# Editing a minibinder against a LuxR-family regulator

The starting design, a 94-residue minibinder, was modelled with its fourth strand paired against residues 68–70 of a bacterial LuxR-family transcriptional regulator. Its first helix and several loops made contacts on either side. All structures and binding outcomes here were computed, and none was measured.

Target: MDAKQALSNANAASTLKDVIQAISYSLKLHGICGFWFQGVPHCAYENYHFPKDTNLFSPTALRKPIASIASSPVVAELQRFYLNQVAANDFNFGFSLDTSKSYMYRFTSEKNDKTSLLFSKHNIQSVLSWPISCHTNRHWAGRFILLSHLSDSEIALEGLADTLKEAQNKLFECNKQLFNPFLQSSLLKDNARDILLMVANGLQNDEISTQLPISVRGVEYHMEAMRKKFGATNRANLIHLAHQYELI

Starting design: MLRLLESGDDFAVKVYLDDDGNLVIEFYDNPDDEEPDVYFILNLEALDRSRLAERILEVARSVVDFDDADSFKKFTDDVKEFVEDLDEFLDDED

Structure prediction before any mutation:
């Protein structure tokens, strides 16, 4: 049974942990020993259209991922150490932020290559960054970071893209919004999302203020702040953009 | 801070802050195991803290099957208590 077909046979009612175990099994058939997964903005951080005055998706912020899963506790510890201690000075991290293509990490033979030293300490010879696009995620993608004990040339790349696409589909069937970086960030704090939902249902600001512990003036401030954040031209345009980012 | 949250006999959930200030959620398929089966990391600086209990419950429902409504209610109450304690802890640091 090949990796893609084994994963496709997983029960659609499976829990997230069952899905992660099935993904790990399927990826071992490609020579992958561990992974972590998170949702990331679709555009490169310089091309991000969401408010530029926030640091939510800067390279610095992306070193502290919002809502990620790891295939094992060892992988989770490795991820945290890499992002906190190594990634800031690793050119591979910068290249891995590009969601348009997969990227194989490049290790140098220099004495002070912290990236190479860290991964070799865990017997990791290859690291791949693999974003997976999805038609329903216009502004973000799921991204796998794949770890292997094998060298770059020994990894079974045939069929890997299809396996990862199916893996993402299974994760999203469990809980897609858990991985939505726009929903999981502090972009919409307090009652802002509830206000958006009420506006989408046709409520006016005074009606909203009667249902939330917020004055009419407070609702007006939230609405103006959100219009500025999204670059919305009016109330209807704000709701359209909120749907495109899957906030509502 | 560390909190052990459980529901039924079939699994255990541990929730704690790590040294980097992340909220870590560990899920154990067998409560007697030393290592979790699922490891989930939430960056508190990036999260909407007003929805933290909802977020923890959402993760848990995605990971484990609860035996019945009573076990889910107990777990929900434990999560709410943990979040209240966490909010007090974080507010005291201000």
């Amino acid at each position: 049974m090949d990796a893609k077909q084994a994963l496709s046979n997983a029960n659609a009612a499976s829990t997230l942990k069952d899905v992660i175990q099935a993904i790990s099994y399927s990826l071992k058939l490609h020579g992958i020993c561990g992974f972590w997964f998170q949702g990331v903005p679709h555009c490169a951080y310089e091309n991000y259209h969401f408010p530029k005055d926030t640091n939510l998706f800067s390279p610095t912020a992306l070193r502290k991922p919002i809502a990620s899963i790891a295939s094992s506790p060892v992988v989770a510890e490795l991820q945290r150490f890499y992002l906190n201690q190594v990634a800031a000075n690793d050119f591979n991290f910068g290249f891995s932020l590009d969601t348009s293509k997969s990227y194989m990490y490049r290790f140098t033979s220099e004495k002070n290559d912290k990236t190479s030293l860290l991964f070799s300490k865990h017997n990791i010879q290859s690291v791949l960054s693999w974003p997976i696009s999805c038609h329903t995620n216009r502004h973000w993608a799921g991204r796998f970071i794949l770890l292997s004990h094998l060298s770059d040339s020994e990894i079974a790349l045939e069929g890997l893209a299809d396996t990862l696409k199916e893996a993402q589909n299974k994760l999203f069937e469990c809980n897609k919004q858990l991985f939505n970086p726009f929903l999981q960030s502090s972009l919409l704090k307090d009652n802002a999302r509830d206000i958006l939902l009420m506006v989408a249902n046709g409520l006016q600001n005074d009606e909203i203020s009667t249902q939330l512990p917020i004055s009419v003036r407070g609702v007006e401030y939230h609405m103006e702040a959100m219009r500025k954040k999204f670059g919305a031209t009016n109330r209807a345009n704000l709701i359209h953009l909120a749907h495109q980012y899957e906030l509502i | 801070m560390l909190r052990l949250l459980e529901s039924g006999d079939d699994f255990a959930v541990k929730v704690y802050l790590d040294d980097d200030g992340n909220l870590v959620i560990e899920f154990y398929d067998n409560p007697d195991d030393e290592e979790p089966d699922v490891y989930f990391i939430l960056n508190l600086e990036a999260l909407d803290r007003s929805r933290l209990a909802e977020r923890i419950l959402e993760v848990a429902r995605s990971v484990v099957d609860f035996d019945d409504a009573d076990s889910f209610k107990k777990f929900t109450d434990d999560v709410k208590e943990f979040v209240e304690d966490l909010d007090e802890f974080l507010d005291d640091e201000d």

Each design edited the parent sequence, meaning the best one so far.

## Val38→Glu and Tyr39→Trp

My guess from the modelling was that Val38→Glu with Tyr39→Trp greatly weakened binding. No reliable pose emerged. On the pairing strand, Val38 had touched target Lys17 and Ile20, while Tyr39 lay against target Pro73, Ala76 and Arg80. Either a charge beside Ile20 or the larger ring could have interfered.

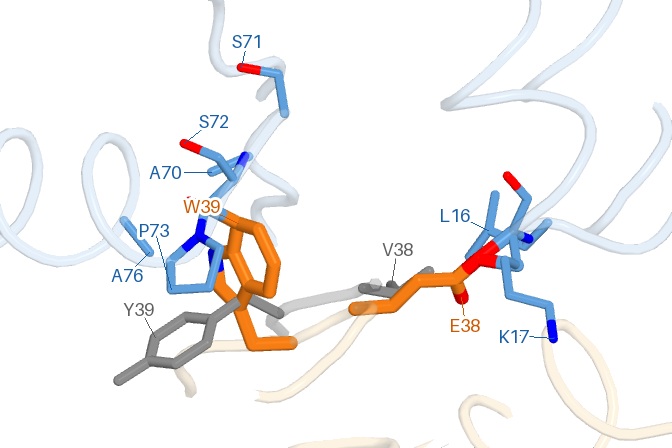
Tyr39→Trp and Val38→Glu near target Lys17, Pro73 and Ala76, with old side chains gray, new ones orange and target residues blue. Here and below, any dashes link polar atoms that lie close in one sampled model; the text follows the consensus of the predictions, so the two can differ.

## Tyr39→Gln and Arg51→Thr

Predictions placed Tyr39→Gln with Arg51→Thr far below the parent sequence, with no dependable placement. Glutamine offered less nonpolar surface for target Pro73. Threonine removed a loop charge that sat awkwardly near target Arg193 but also paired with target Asp194.

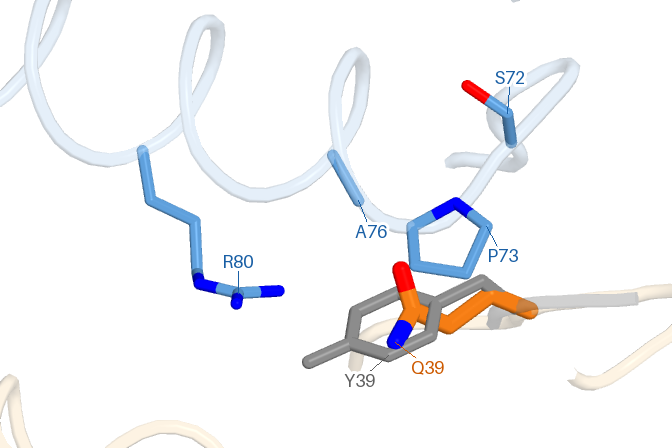
Tyr39→Gln beside target Pro73, Ala76 and Arg80.

## Ile41→Leu, Asp48→His and Glu58→Asp

The edits Ile41→Leu, Asp48→His and Glu58→Asp brought a predicted decline in binding, and the pose became uncertain. Ile41 had paired with target Ser68 and touched Ala76 and Arg80; the other two only grazed the target. Leucine lacks the β-branching that favors strands, which may have mattered.

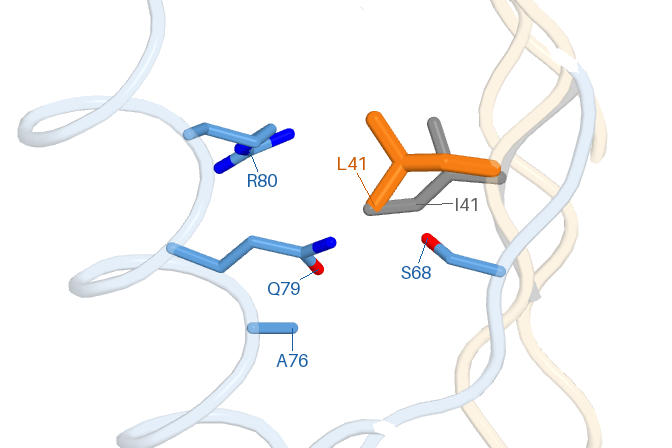
Ile41→Leu near target Ser68, Ala76 and Arg80.

## Asp20→Arg and Ser50→Lys

Incorporating Asp20→Arg and Ser50→Lys sharply reduced predicted affinity and left no convincing complex. Loop residue Asp20 had hydrogen-bonded to target Asn84, whereas Ser50 was peripheral. An arginine at 20 might have been repelled by target Arg80.

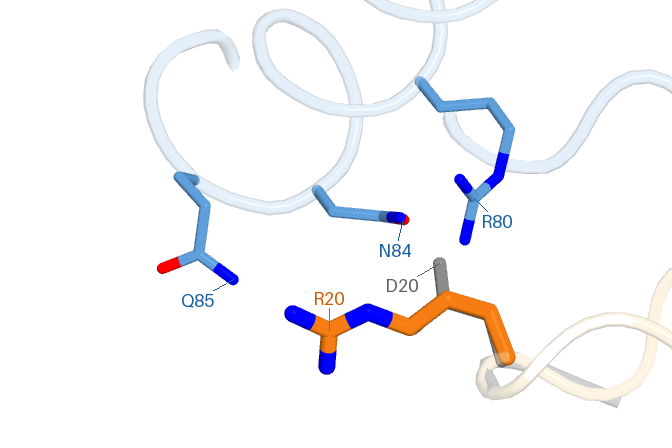
Asp20→Arg near target Arg80 and Asn84.

## Ala46→Tyr and Ser62→Tyr

Relative to the parent sequence, Ala46→Tyr with Ser62→Tyr was predicted to bind far worse. Both small residues had made backbone hydrogen bonds, Ala46 to target Ser186 and Ser62 to target Leu16. Crowding by either ring seemed plausible, though no trustworthy pose was available to check.

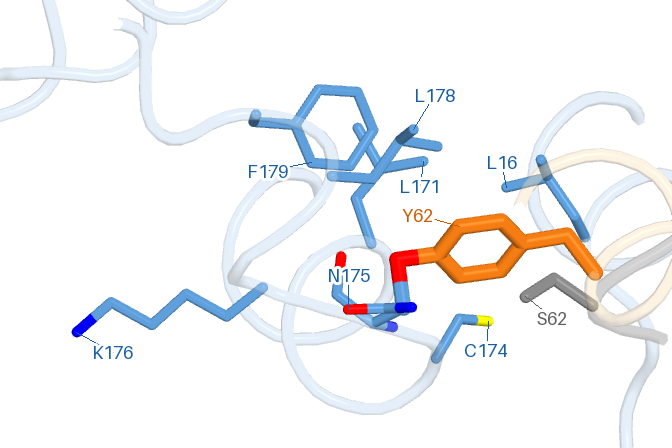
Ser62→Tyr among target Leu16, Asn175 and Leu178.

## Ile41→Arg and Glu45→Lys

Following Ile41→Arg and Glu45→Lys, the target was expected to be bound less well, and the binder's position was unresolved. Both edits put positive charge near positive charge: position 41 faced target Arg80, and Glu45 had formed a salt bridge with target Lys64.

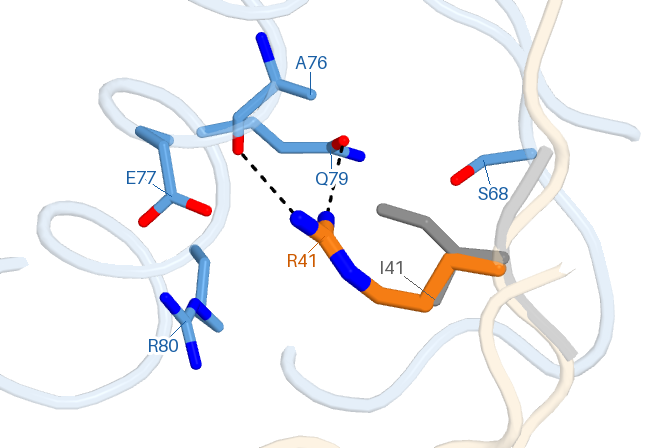
Ile41→Arg near target Ser68, Ala76 and Arg80.

## Ile41→Glu and Glu58→Ser

My reading of the prediction was that Ile41→Glu with Glu58→Ser weakened binding severely. No firm pose was found. Since Glu58 had hardly engaged the target, I suspected position 41, where a long charged residue may have suited the strand poorly despite target Arg80 nearby.

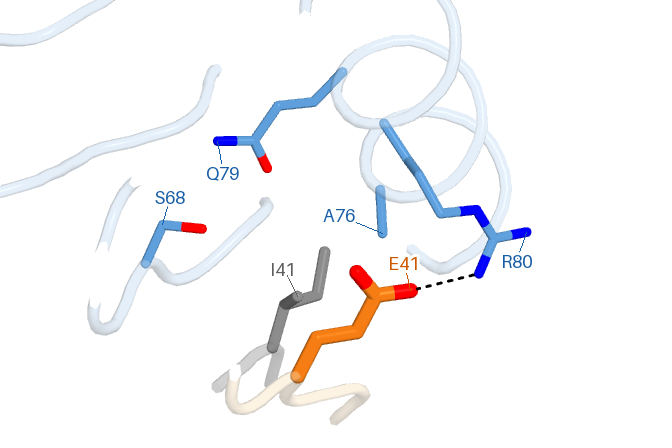
Ile41→Glu beside target Ser68, Gln79 and Arg80.

## Phe40→Ile, Asn43→Val and Glu58→Gln

The calculation put Phe40→Ile, Asn43→Val and Glu58→Gln far below the parent sequence, without a credible pose. Phe40 had rested against target Ala67, Ser68, Ile69 and Phe179, a patch that isoleucine might underfill. Valine also could not reproduce Asn43's side-chain hydrogen bond to the backbone of target Lys64.

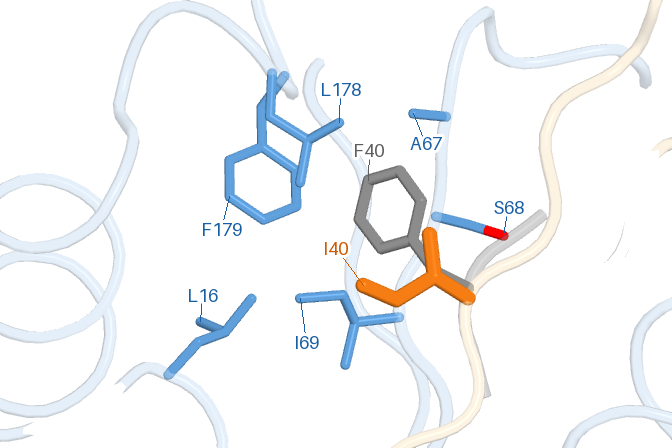
Phe40→Ile near target Ala67, Ile69 and Phe179.

## Phe40→Trp and Arg55→Lys

With Phe40→Trp and Arg55→Lys, the computed outcome was a decline, and the binding mode was unclear. Tryptophan may have been too large for phenylalanine's site, while lysine altered the helix residue that had hydrogen-bonded to target Gln184.

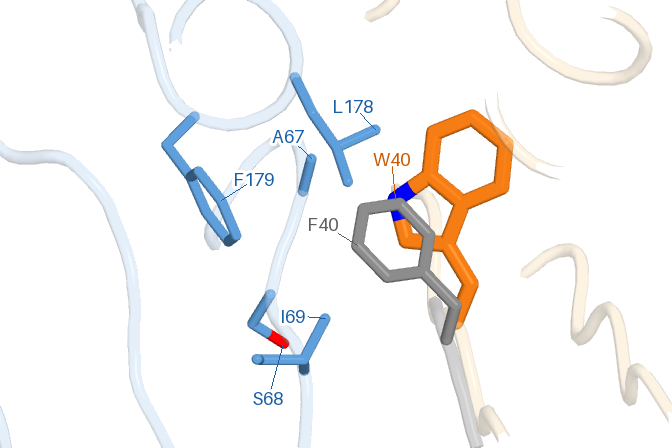
Phe40→Trp near target Ile69, Leu178 and Phe179.

## Ala46→Leu and Asp65→Leu

Introducing Ala46→Leu and Asp65→Leu lowered predicted affinity and gave no settled pose. Ala46 had touched target Ile66, a reasonable neighbor for leucine, and Asp65 had only brushed target Thr15. These contacts did not explain the loss.

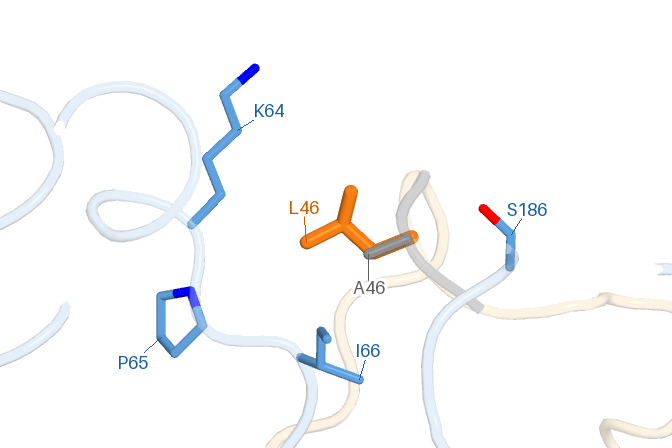
Ala46→Leu near target Ile66 and Ser186.

## Tyr39→Leu and Asp48→Asn

Compared with the parent sequence, Tyr39→Leu with Asp48→Asn was predicted to bind far better, and it became the new parent.

Leu39 kept the backbone pairing with target Ala70 and settled against Ser72 and Pro73, giving up tyrosine's hydrogen bond to Arg80. Target Arg80 switched its salt bridge from binder Asp18 to Asp20. Meanwhile, the previously marginal position 48 formed hydrogen bonds with the backbones of target Gln184 and Leu188.

A compact nonpolar residue may have suited position 39, and neutralizing position 48 may have eased its approach near target Asp190. Neither edit was tested alone.

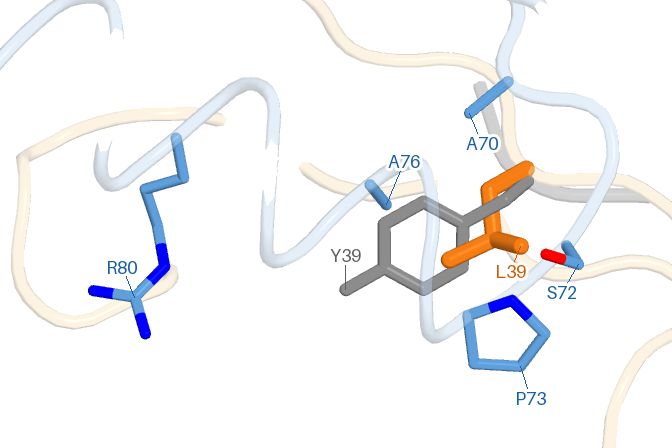
Tyr39→Leu near target Ala70, Ser72, Pro73 and Arg80.

## Asp18→Gln, Ile41→Thr and Arg55→Thr

After Asp18→Gln, Ile41→Thr and Arg55→Thr, the target was expected to be bound better, so all three were carried forward.

Gln18, on the second strand, leaned on target Arg80, which gained a salt bridge with binder Asp19. Thr41 lost contact with target Ala76 but kept the backbone pairing with Ser68. Threonine is β-branched like isoleucine and unlike leucine, arginine or glutamate, so strand preference may have mattered more than packing here. Thr55 gave up the hydrogen bond to target Gln184, which was apparently dispensable.

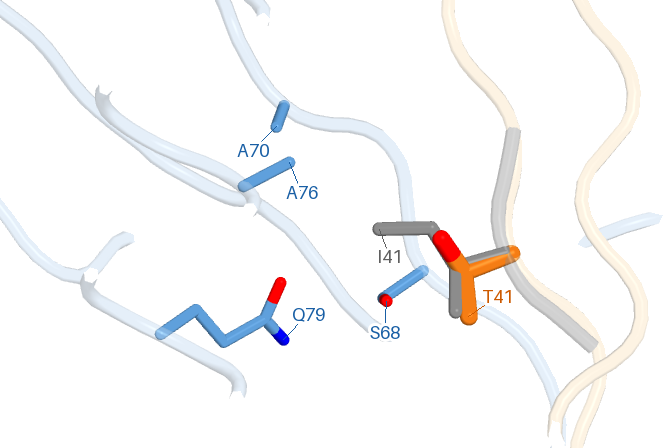
Ile41→Thr near target Ser68 and Ala76.

## Glu58→Ala and Val63→Met

My expectation from the model was that Glu58→Ala with Val63→Met strengthened binding, and the pair joined the parent sequence.

Val63 had touched only target Leu16 in the preceding parent. Met63 also reached Lys17 and Ile69 and made a backbone hydrogen bond with Lys17, while binder Val38 regained target Ile20. The longer, flexible side chain plausibly filled this patch better. Ala58 stayed at the margin, though it could have helped by stabilizing the helix.

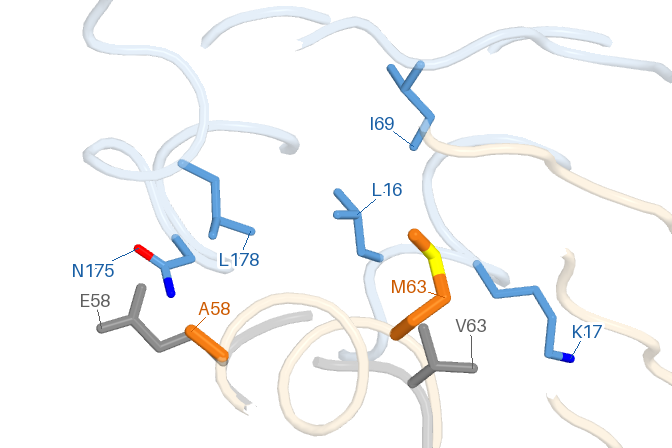
Val63→Met and Glu58→Ala near target Leu16, Lys17, Ile69 and Leu178.

## Ala46→Leu and Asp91→Glu

Predictions placed Ala46→Leu with Asp91→Glu about level with the parent sequence, which was retained.

Leu46 kept the contacts with target Ile66 and Ser186 and added Asn55 and Ala61, but binder Asn48 lost its bond to target Leu188. Position 91, on the second helix, made no persistent contact. Leucine therefore seemed tolerable, and its earlier decline may have reflected Asp65→Leu or the different parent.

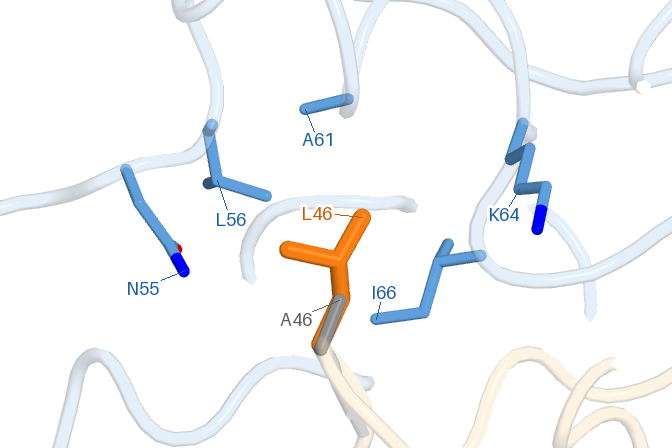
Ala46→Leu near target Asn55, Ala61 and Ile66.

## Ser50→Asp and Ser62→Ala

For Ser50→Asp with Ser62→Ala, the computed outcome was essentially no change, and neither was kept.

Ser50 had hydrogen-bonded to target Asp190; aspartate bonded to that residue's backbone but brought like charges together. Ala62 lost the hydrogen bond to target Asn175 while preserving the packing and backbone bond with Leu16. Together with the tyrosine design, this suggested that small size mattered more than the hydroxyl.

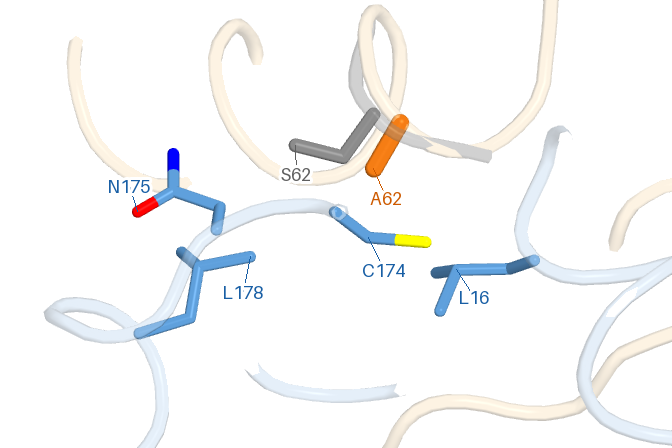
Ser62→Ala near target Leu16 and Asn175.

## What this target wants from a binder

The best design carried Asp18→Gln, Tyr39→Leu, Ile41→Thr, Asp48→Asn, Arg55→Thr, Glu58→Ala and Val63→Met. It was predicted to bind far better than the start, with a confidently modelled interface.

Final design: MLRLLESGDDFAVKVYLQDDGNLVIEFYDNPDDEEPDVLFTLNLEALNRSRLAETILAVARSMVDFDDADSFKKFTDDVKEFVEDLDEFLDDED

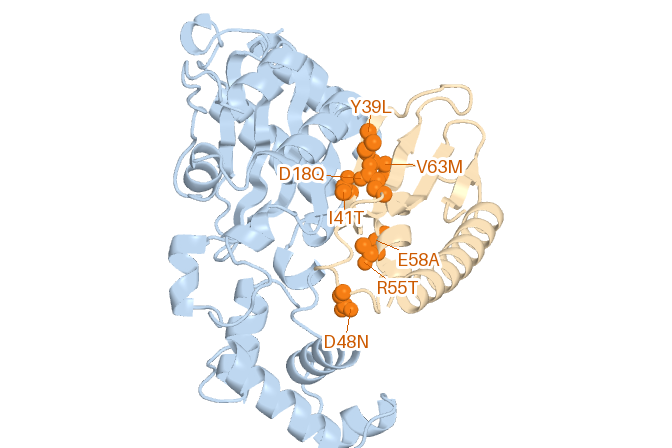
The final complex, with the target pale blue, the binder pale orange and side chains that differ from the start as orange spheres.

Because edits came in groups, these preferences remained inferences. The predictions favored a binder strand paired with target residues 66–70, carrying a compact nonpolar leucine at 39, phenylalanine at 40 against target Ile69 and Phe179, and a β-branched residue at 41.

On one flank, they favored a small residue at binder position 62 and methionine at 63, covering target Leu16, with Val38 against target Ile20. The polar contacts came from binder Asp19 and Asp20 at target Arg80, Asp29 at target Lys17, and the neutral amides Asn43 and Asn48 along the target's backbone.

The predictions disfavored designs with charge at 38 or 41, tryptophan or glutamine at 39, a replacement for Phe40, or tyrosines at 46 and 62. They also argued against positive residues facing target Arg80 or Lys64.